Scientist: The target is a CBS domain-containing protein from Rhizobiaceae: MQIAEIMTRNVHLARPENTLHEAAVMMADHDIGFLPVADESGLVGTITDRDIVVRAIAPGRDGETLVGDTMSTSVTYCFSDEQVEDVVRHMGALQVRRLAVLDRHNRLAGVVSLADAARAAPDAAGSGLKEIVEPTEGATYRPLP

The starting minibinder is: MKLSKKEEFYRVIRKLFKRALREMAQELRELIKSGADPEEIKAFAEEYKRLQRFFQRFLEEEAKQ

Co-folded model of the target and the binder:
Amino acid sequence: MQIAEIMTRNVHLARPENTLHEAAVMMADHDIGFLPVADESGLVGTITDRDIVVRAIAPGRDGETLVGDTMSTSVTYCFSDEQVEDVVRHMGALQVRRLAVLDRHNRLAGVVSLADAARAAPDAAGSGLKEIVEPTEGATYRPLP
Amino acid sequence: MKLSKKEEFYRVIRKLFKRALREMAQELRELIKSGADPEEIKAFAEEYKRLQRFFQRFLEEEAKQ
């Protein structure tokens, strides 16, 4: 089973030149907390609701601050043609619950979560997937560069 | 009724704070349940409380508007 079969295809994404106001509206309107950030070169970063709050709002910046000035540039991703079991193992190793999904031309194809994998392939590698979802995946924050 | 751009910004940021706090609270609960390293639990709990204080300051600033 490939990631392409389980990923969310109607991904909401931001551009580095978007304002944080625009990104926050997108997050609020779609009830999401994770936006891949892309430009003409492809995926260039990620931004979360926590990034906006902690990096911009708490220090007193306003909504005209740019996504590109707030986003994380240490990007974690997978390819749409990868196997679900391999990607779940990769998520566990990186301690992340979501990945941006690229095609082999490095274009954004979707977003995948451990929840998506659990629903589609609950026992694809025996009980390993469920263990990754429950006990060892503890954080939503990204690894530092 | 359409809010002004500034009022809309405060509304959506309030939603983002609430969502982020809700997700962090759930993750902290999962870390404790899974038996994670006590120092990781403590560090995450401190980040959660820090975000709560930021939200409180945000609400106080919004009220002055």

Colleague: Every structure here, and every gain, loss or tie, is computed rather than measured.

Scientist: Choose one label for p.Ile13Leu/p.Arg19Gly: beneficial, detrimental or neutral.

Colleague: Detrimental, by prediction. The starting binder's Ile13 packs on target Ile57, while its Arg19 touches target Ile32 and holds Asp31 by a salt bridge and a backbone hydrogen bond. Glycine cannot replace that side chain, and the variant has no reliable pose.

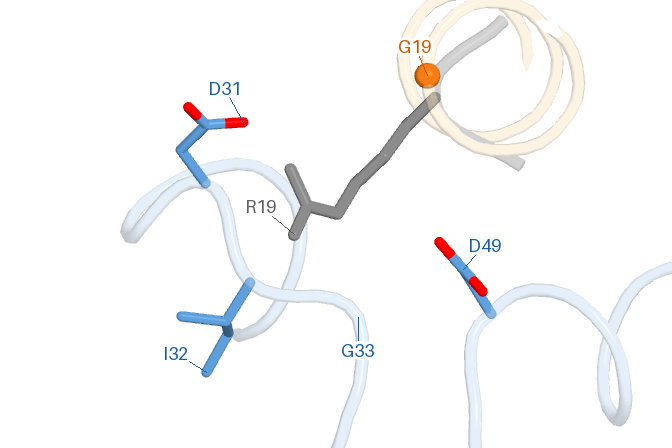
p.Arg19Gly overlaid on the earlier pose near target Asp31 and Ile32, with the old side chain gray, the new residue orange and target residues blue. Here and below, any dashes link polar atoms that lie close in one sampled model; only those that persist from model to model count as bonds in the text.

Scientist: Where does p.Val12Leu/p.Arg19Lys stand relative to the running best?

Colleague: Predicted behind, again without a trustworthy pose. Leucine may crowd target Ala24 and Val25, where binder Val12 sits, or lysine may fail to reproduce arginine's bonds despite keeping its charge.

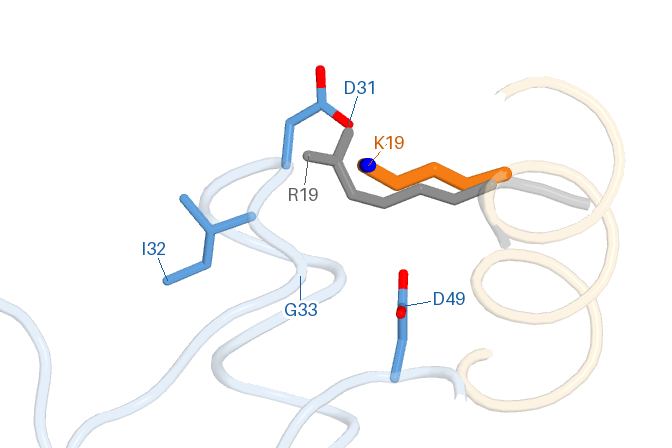
p.Arg19Lys overlaid on the earlier pose near target Asp31 and Ile32.

Scientist: I'm considering ordering p.Phe17Asn/p.Phe44Ile. Does it bind better or worse?

Colleague: About the same, computationally, so the start stays. Binder Asn17 touches target Val53 as phenylalanine does. Binder Ile44 picks up target Arg97, but binder Ile13 loses target Ile57, so gains and losses may cancel.

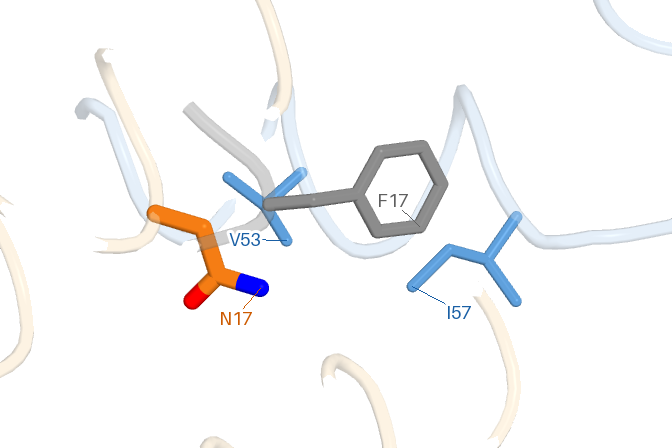
p.Phe17Asn beside target Val53 and Ile57.

Scientist: Evaluate p.Phe9Trp/p.Ala36Asp: better binder, worse or equivalent?

Colleague: A better binder, as modelled, and the new running best. Binder Trp9 keeps phenylalanine's contacts with target His21, Ile57, Asp62 and Gly63 and adds Leu20. Binder Glu8 gains a hydrogen bond to target His21. Loop position 36 has no steady contact either way, so the larger ring is the likelier cause.

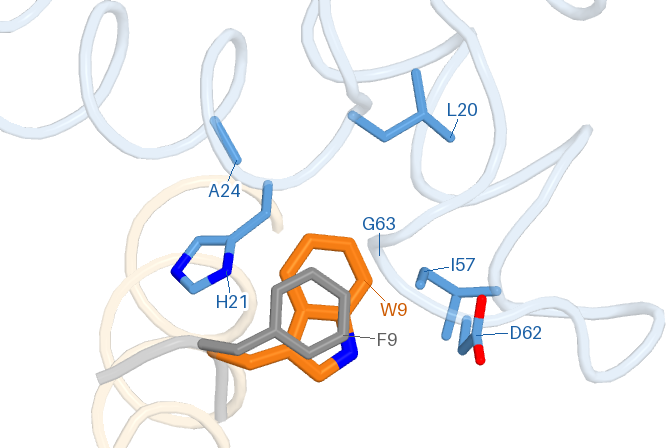
p.Phe9Trp among target Leu20, His21, Ile57, Asp62 and Gly63.

Scientist: Does p.Lys5Glu/p.Ala20Asn retain less affinity than the running best?

Colleague: Yes, far less is predicted, and its placement is uncertain. Binder Lys5 packs on target His21 and pairs with Glu64, which glutamate would repel. Binder Ala20 only grazes target Asp49, and a polar replacement may fit poorly.

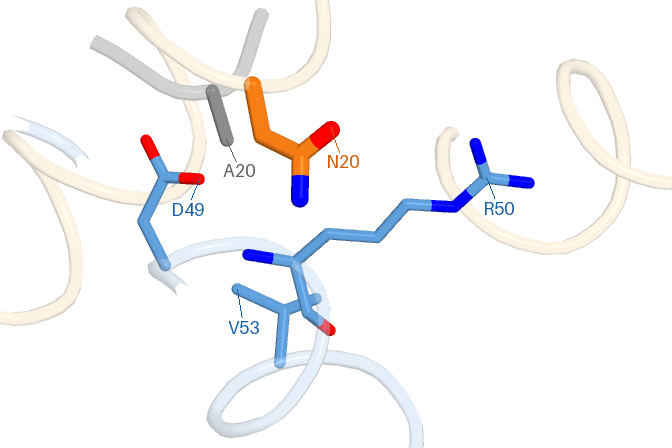
p.Ala20Asn near target Asp49, Arg50 and Val53.

Scientist: Tell me if p.Ile13Glu/p.Glu23Leu compromises binding.

Colleague: Yes, severely in the prediction, with no dependable pose. Binder position 13 would put a charge against hydrophobic target Ile57. Binder Glu23, though near target Asp49's like charge, has a salt bridge to target Arg98 that leucine cannot make.

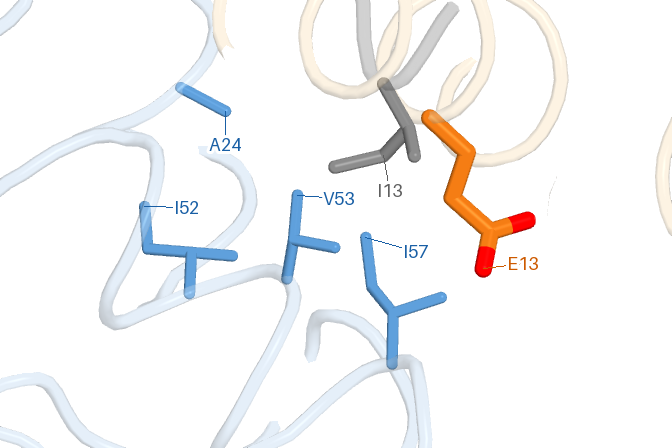
p.Ile13Glu near target Ile52, Val53 and Ile57.

Scientist: Which label fits p.Ala20Ile/p.Glu40Arg?

Colleague: Beneficial, by prediction, and both changes carry forward. Where alanine barely reaches, binder Ile20 packs against target Asp49, Arg50 and Val53, plausibly filling a gap. Binder position 40 goes from no steady contact to touching target Glu134, which suits a positive side chain. Either could account for the gain.

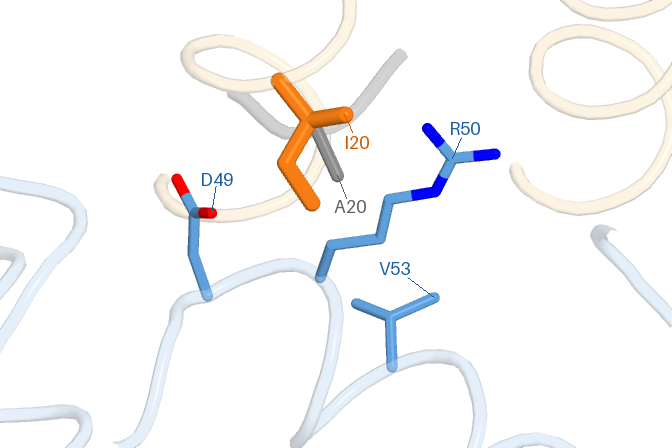
p.Ala20Ile against target Asp49, Arg50 and Val53.

Scientist: How does p.Trp9Tyr/p.Arg22Lys compare with the running best?

Colleague: It falls behind in the modelling. Binder Tyr9 keeps target His21, Ile57 and Gly63 but loses Leu20 and Asp62. Neither residue at binder position 22 makes steady contact, which points toward the smaller ring.

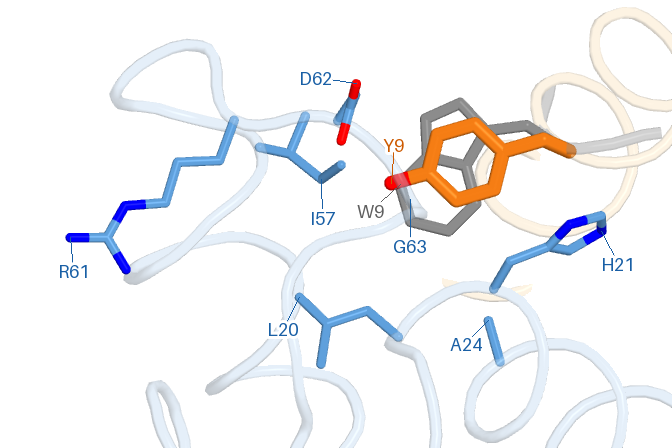
p.Trp9Tyr among target Leu20, His21, Ile57 and Asp62.

Scientist: Would an order of p.Glu23Met/p.Arg50Ser get me better or worse binding?

Colleague: Worse; predicted binding drops. Binder Met23 only brushes target Arg98, where glutamate forms a salt bridge. The binder's own position 50 has no steady contact before or after, so the lost charge pair seems more important.

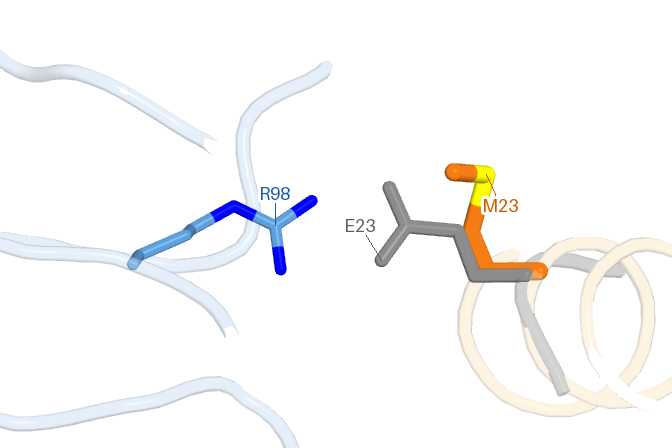
p.Glu23Met near target Arg98, with the old binder overlaid on the new pose.

Scientist: Is p.Lys5Tyr/p.Trp9His better, worse or equivalent?

Colleague: A worse binder, as computed, with a shifted pose. Binder Tyr5 keeps target His21 but lacks lysine's bridge to Glu64. Binder His9 scarcely reaches target His21 and gives up the rest of tryptophan's packing.

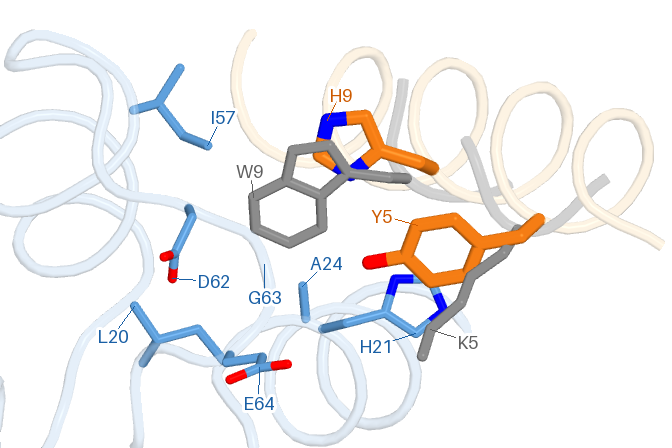
p.Lys5Tyr/p.Trp9His near target His21, Ile57 and Glu64.

Scientist: Does p.Glu47Arg/p.Arg50Lys hold less affinity?

Colleague: No, predicted affinity is about the same, and neither change is kept. Binder position 47 trades a faint contact with target Arg50 for faint ones with Pro143 and Leu144, and binder Lys50 now skims target Leu144. Such marginal contacts probably matter little.

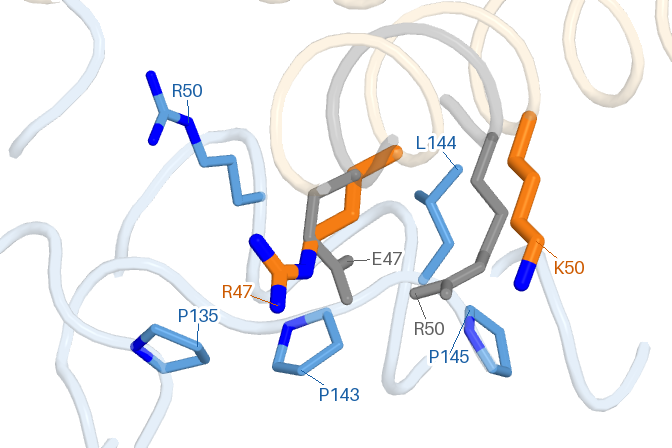
p.Glu47Arg/p.Arg50Lys near target Arg50, Pro143 and Leu144.

Scientist: Is binding compromised by p.Glu23Gln/p.Leu31Gln?

Colleague: Yes, the prediction has it weakened. Binder Gln23 has glutamate's shape without its charge and loses target Arg98. Binder Gln31 loses leucine's packing on target Val133. Either loss could be responsible.

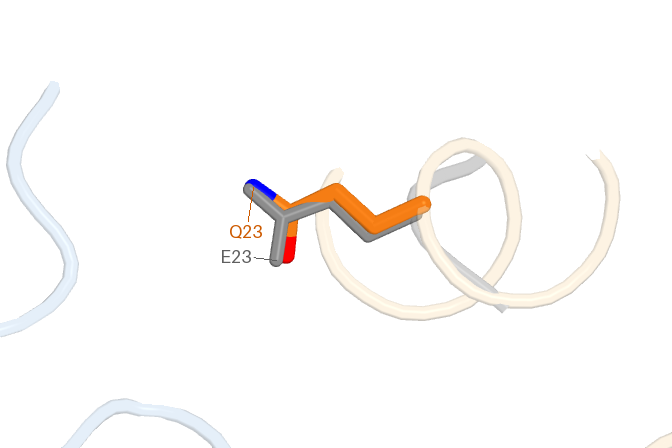
p.Glu23Gln, with the old binder overlaid on the new pose and no target residue close enough to draw.

Scientist: What label would you give p.Val12Ala/p.Asp36Ala?

Colleague: Beneficial, computationally, and it becomes the running best. Binder Ala12 keeps target Ala24 and Val25 while releasing Ala28. Its smaller size may let the helices settle together: binder Trp9 now reaches target Ala24, and binder Glu8 hydrogen-bonds to target His21. Restoring binder Ala36 also removes a negative charge near target Glu134 and adds packing on Lys130, so the credit is unresolved.

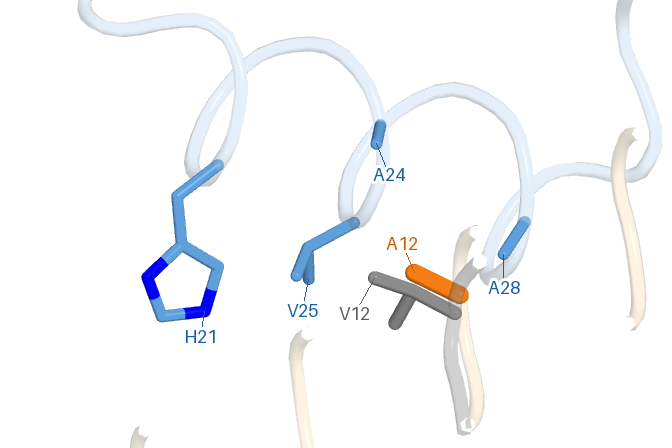
p.Val12Ala facing target Ala24, Val25 and Ala28.

Scientist: Where does p.Glu8Gln/p.Leu51Phe stand?

Colleague: Predicted level, so the running best stays. Binder Gln8 loses the hydrogen bond to target His21 and barely meets Val25. Binder Phe51 keeps leucine's contact with target Tyr141 and adds Val53, perhaps compensating.

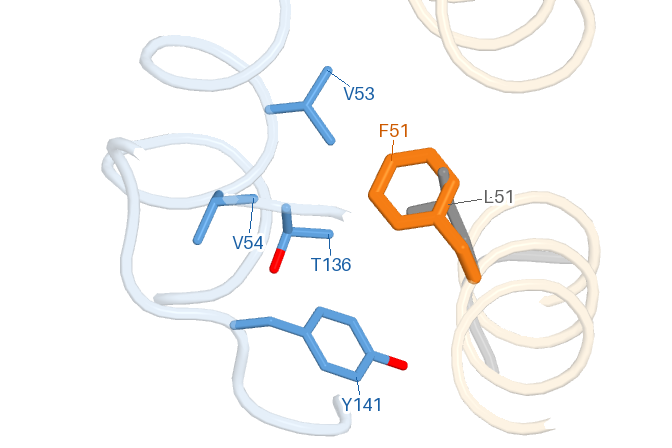
p.Leu51Phe beside target Val53 and Tyr141.

Scientist: If I order p.Lys5Arg/p.Ser34Ala, should I expect better or worse binding?

Colleague: Neither; modelled binding is similar, and the changes are dropped. Binder Arg5 preserves lysine's contacts with target His21 and Glu64. Binder position 34 exchanges a backbone hydrogen bond to target Lys130 for packing on Gly126 and Lys130.

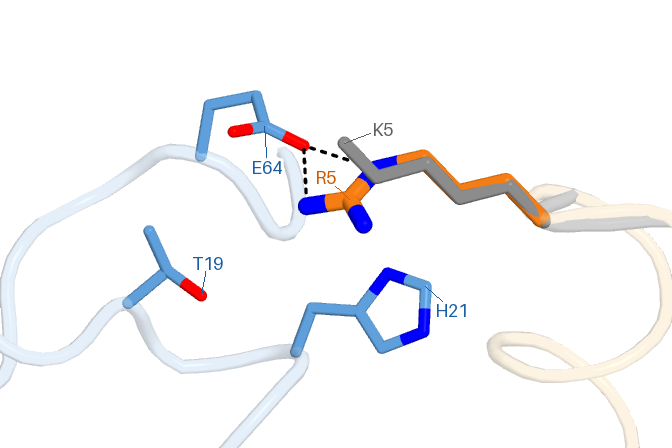
p.Lys5Arg beside target His21 and Glu64.

Scientist: Evaluate p.Phe17Lys/p.Ala36Val.

Colleague: A worse binder, by prediction. Binder Lys17 abandons phenylalanine's packing on target Val53 and Ile57. Asparagine is tolerated there in an earlier pairing, so charge may be the problem. Binder Val36 adds target Glu134 to its Lys130 contact, but binder Leu31 and Ser34 lose their hold on that lysine.

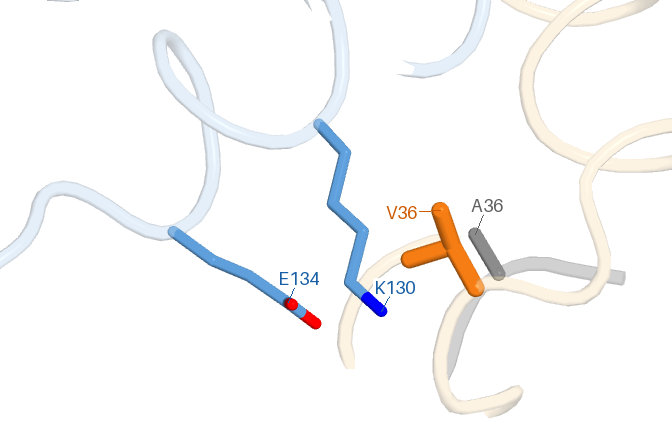
p.Ala36Val beside target Lys130 and Glu134.

Scientist: Does p.Lys5Leu/p.Ala12Phe retain less affinity?

Colleague: Yes, much less is expected. Binder Leu5 loses the bridge to target Glu64 and hardly touches His21. Binder Phe12 adds target Ala28, yet binder Glu8 and Leu16 lose contacts, suggesting the ring wedges the helices apart.

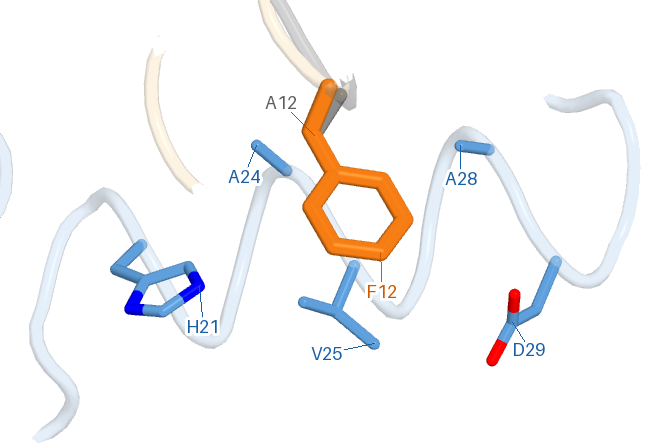
p.Ala12Phe against target Ala24, Val25 and Ala28.

Scientist: Tell me whether p.Arg19Asn/p.Ile20Lys compromises binding.

Colleague: Yes, the predicted loss is large. Binder Arg19 bridges target Asp31 and Asp49, whereas asparagine only grazes Asp31. Binder Lys20 loses isoleucine's packing on target Val53, barely meets Asp49 and brings a like charge toward target Arg50.

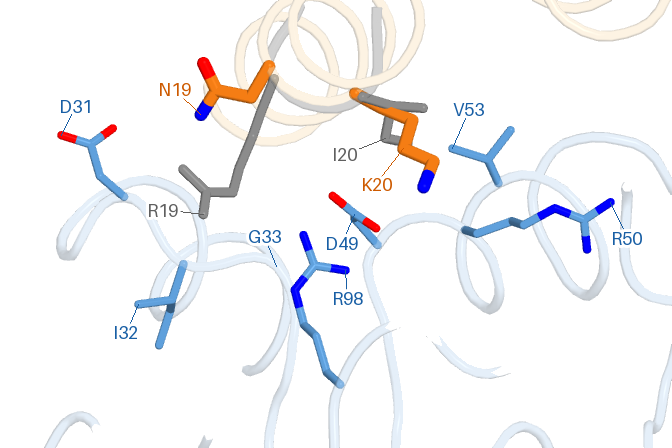
p.Arg19Asn/p.Ile20Lys near target Asp31, Asp49, Arg50 and Val53.

Scientist: Which design is best overall?

Colleague: The one from the p.Val12Ala/p.Asp36Ala step. It differs from the start by p.Phe9Trp/p.Val12Ala/p.Ala20Ile/p.Glu40Arg and is predicted to be far better, with a confidently modelled interface.

Its sequence is: MKLSKKEEWYRAIRKLFKRILREMAQELRELIKSGADPERIKAFAEEYKRLQRFFQRFLEEEAKQ

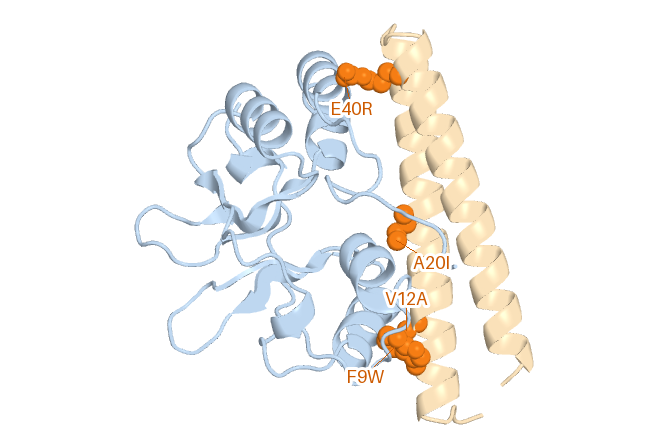
The final complex, target pale blue and binder pale orange, with side chains that differ from the start as orange spheres.

Scientist: What does this target want from a binder?

Colleague: The predictions favor a first helix with side chains sized to their sites: large Trp9 between target Leu20, His21 and Ile57, small Ala12 against target Ala24 and Val25, and branched Ile20 at target Val53. Binder Ile13, Leu16 and Phe17 continue that hydrophobic face, joined by Phe54 and Phe58 from the second helix.

Around it, they favor complementary charges: binder Lys5 or Arg5 for target Glu64, binder Arg19 for target Asp31 and Asp49, and binder Glu23 and Glu27 for target Arg50, Arg97 and Arg98. Binder Leu31, Ala36 and Arg40 add contacts at target Lys130.

Since the changes come in pairs, single-position lessons are inferences. Still, the predictions argue against smaller rings at binder position 9, bulk at 12, charges at 13, 17 or 20, replacing Arg19, and giving up the charges at 5 and 23.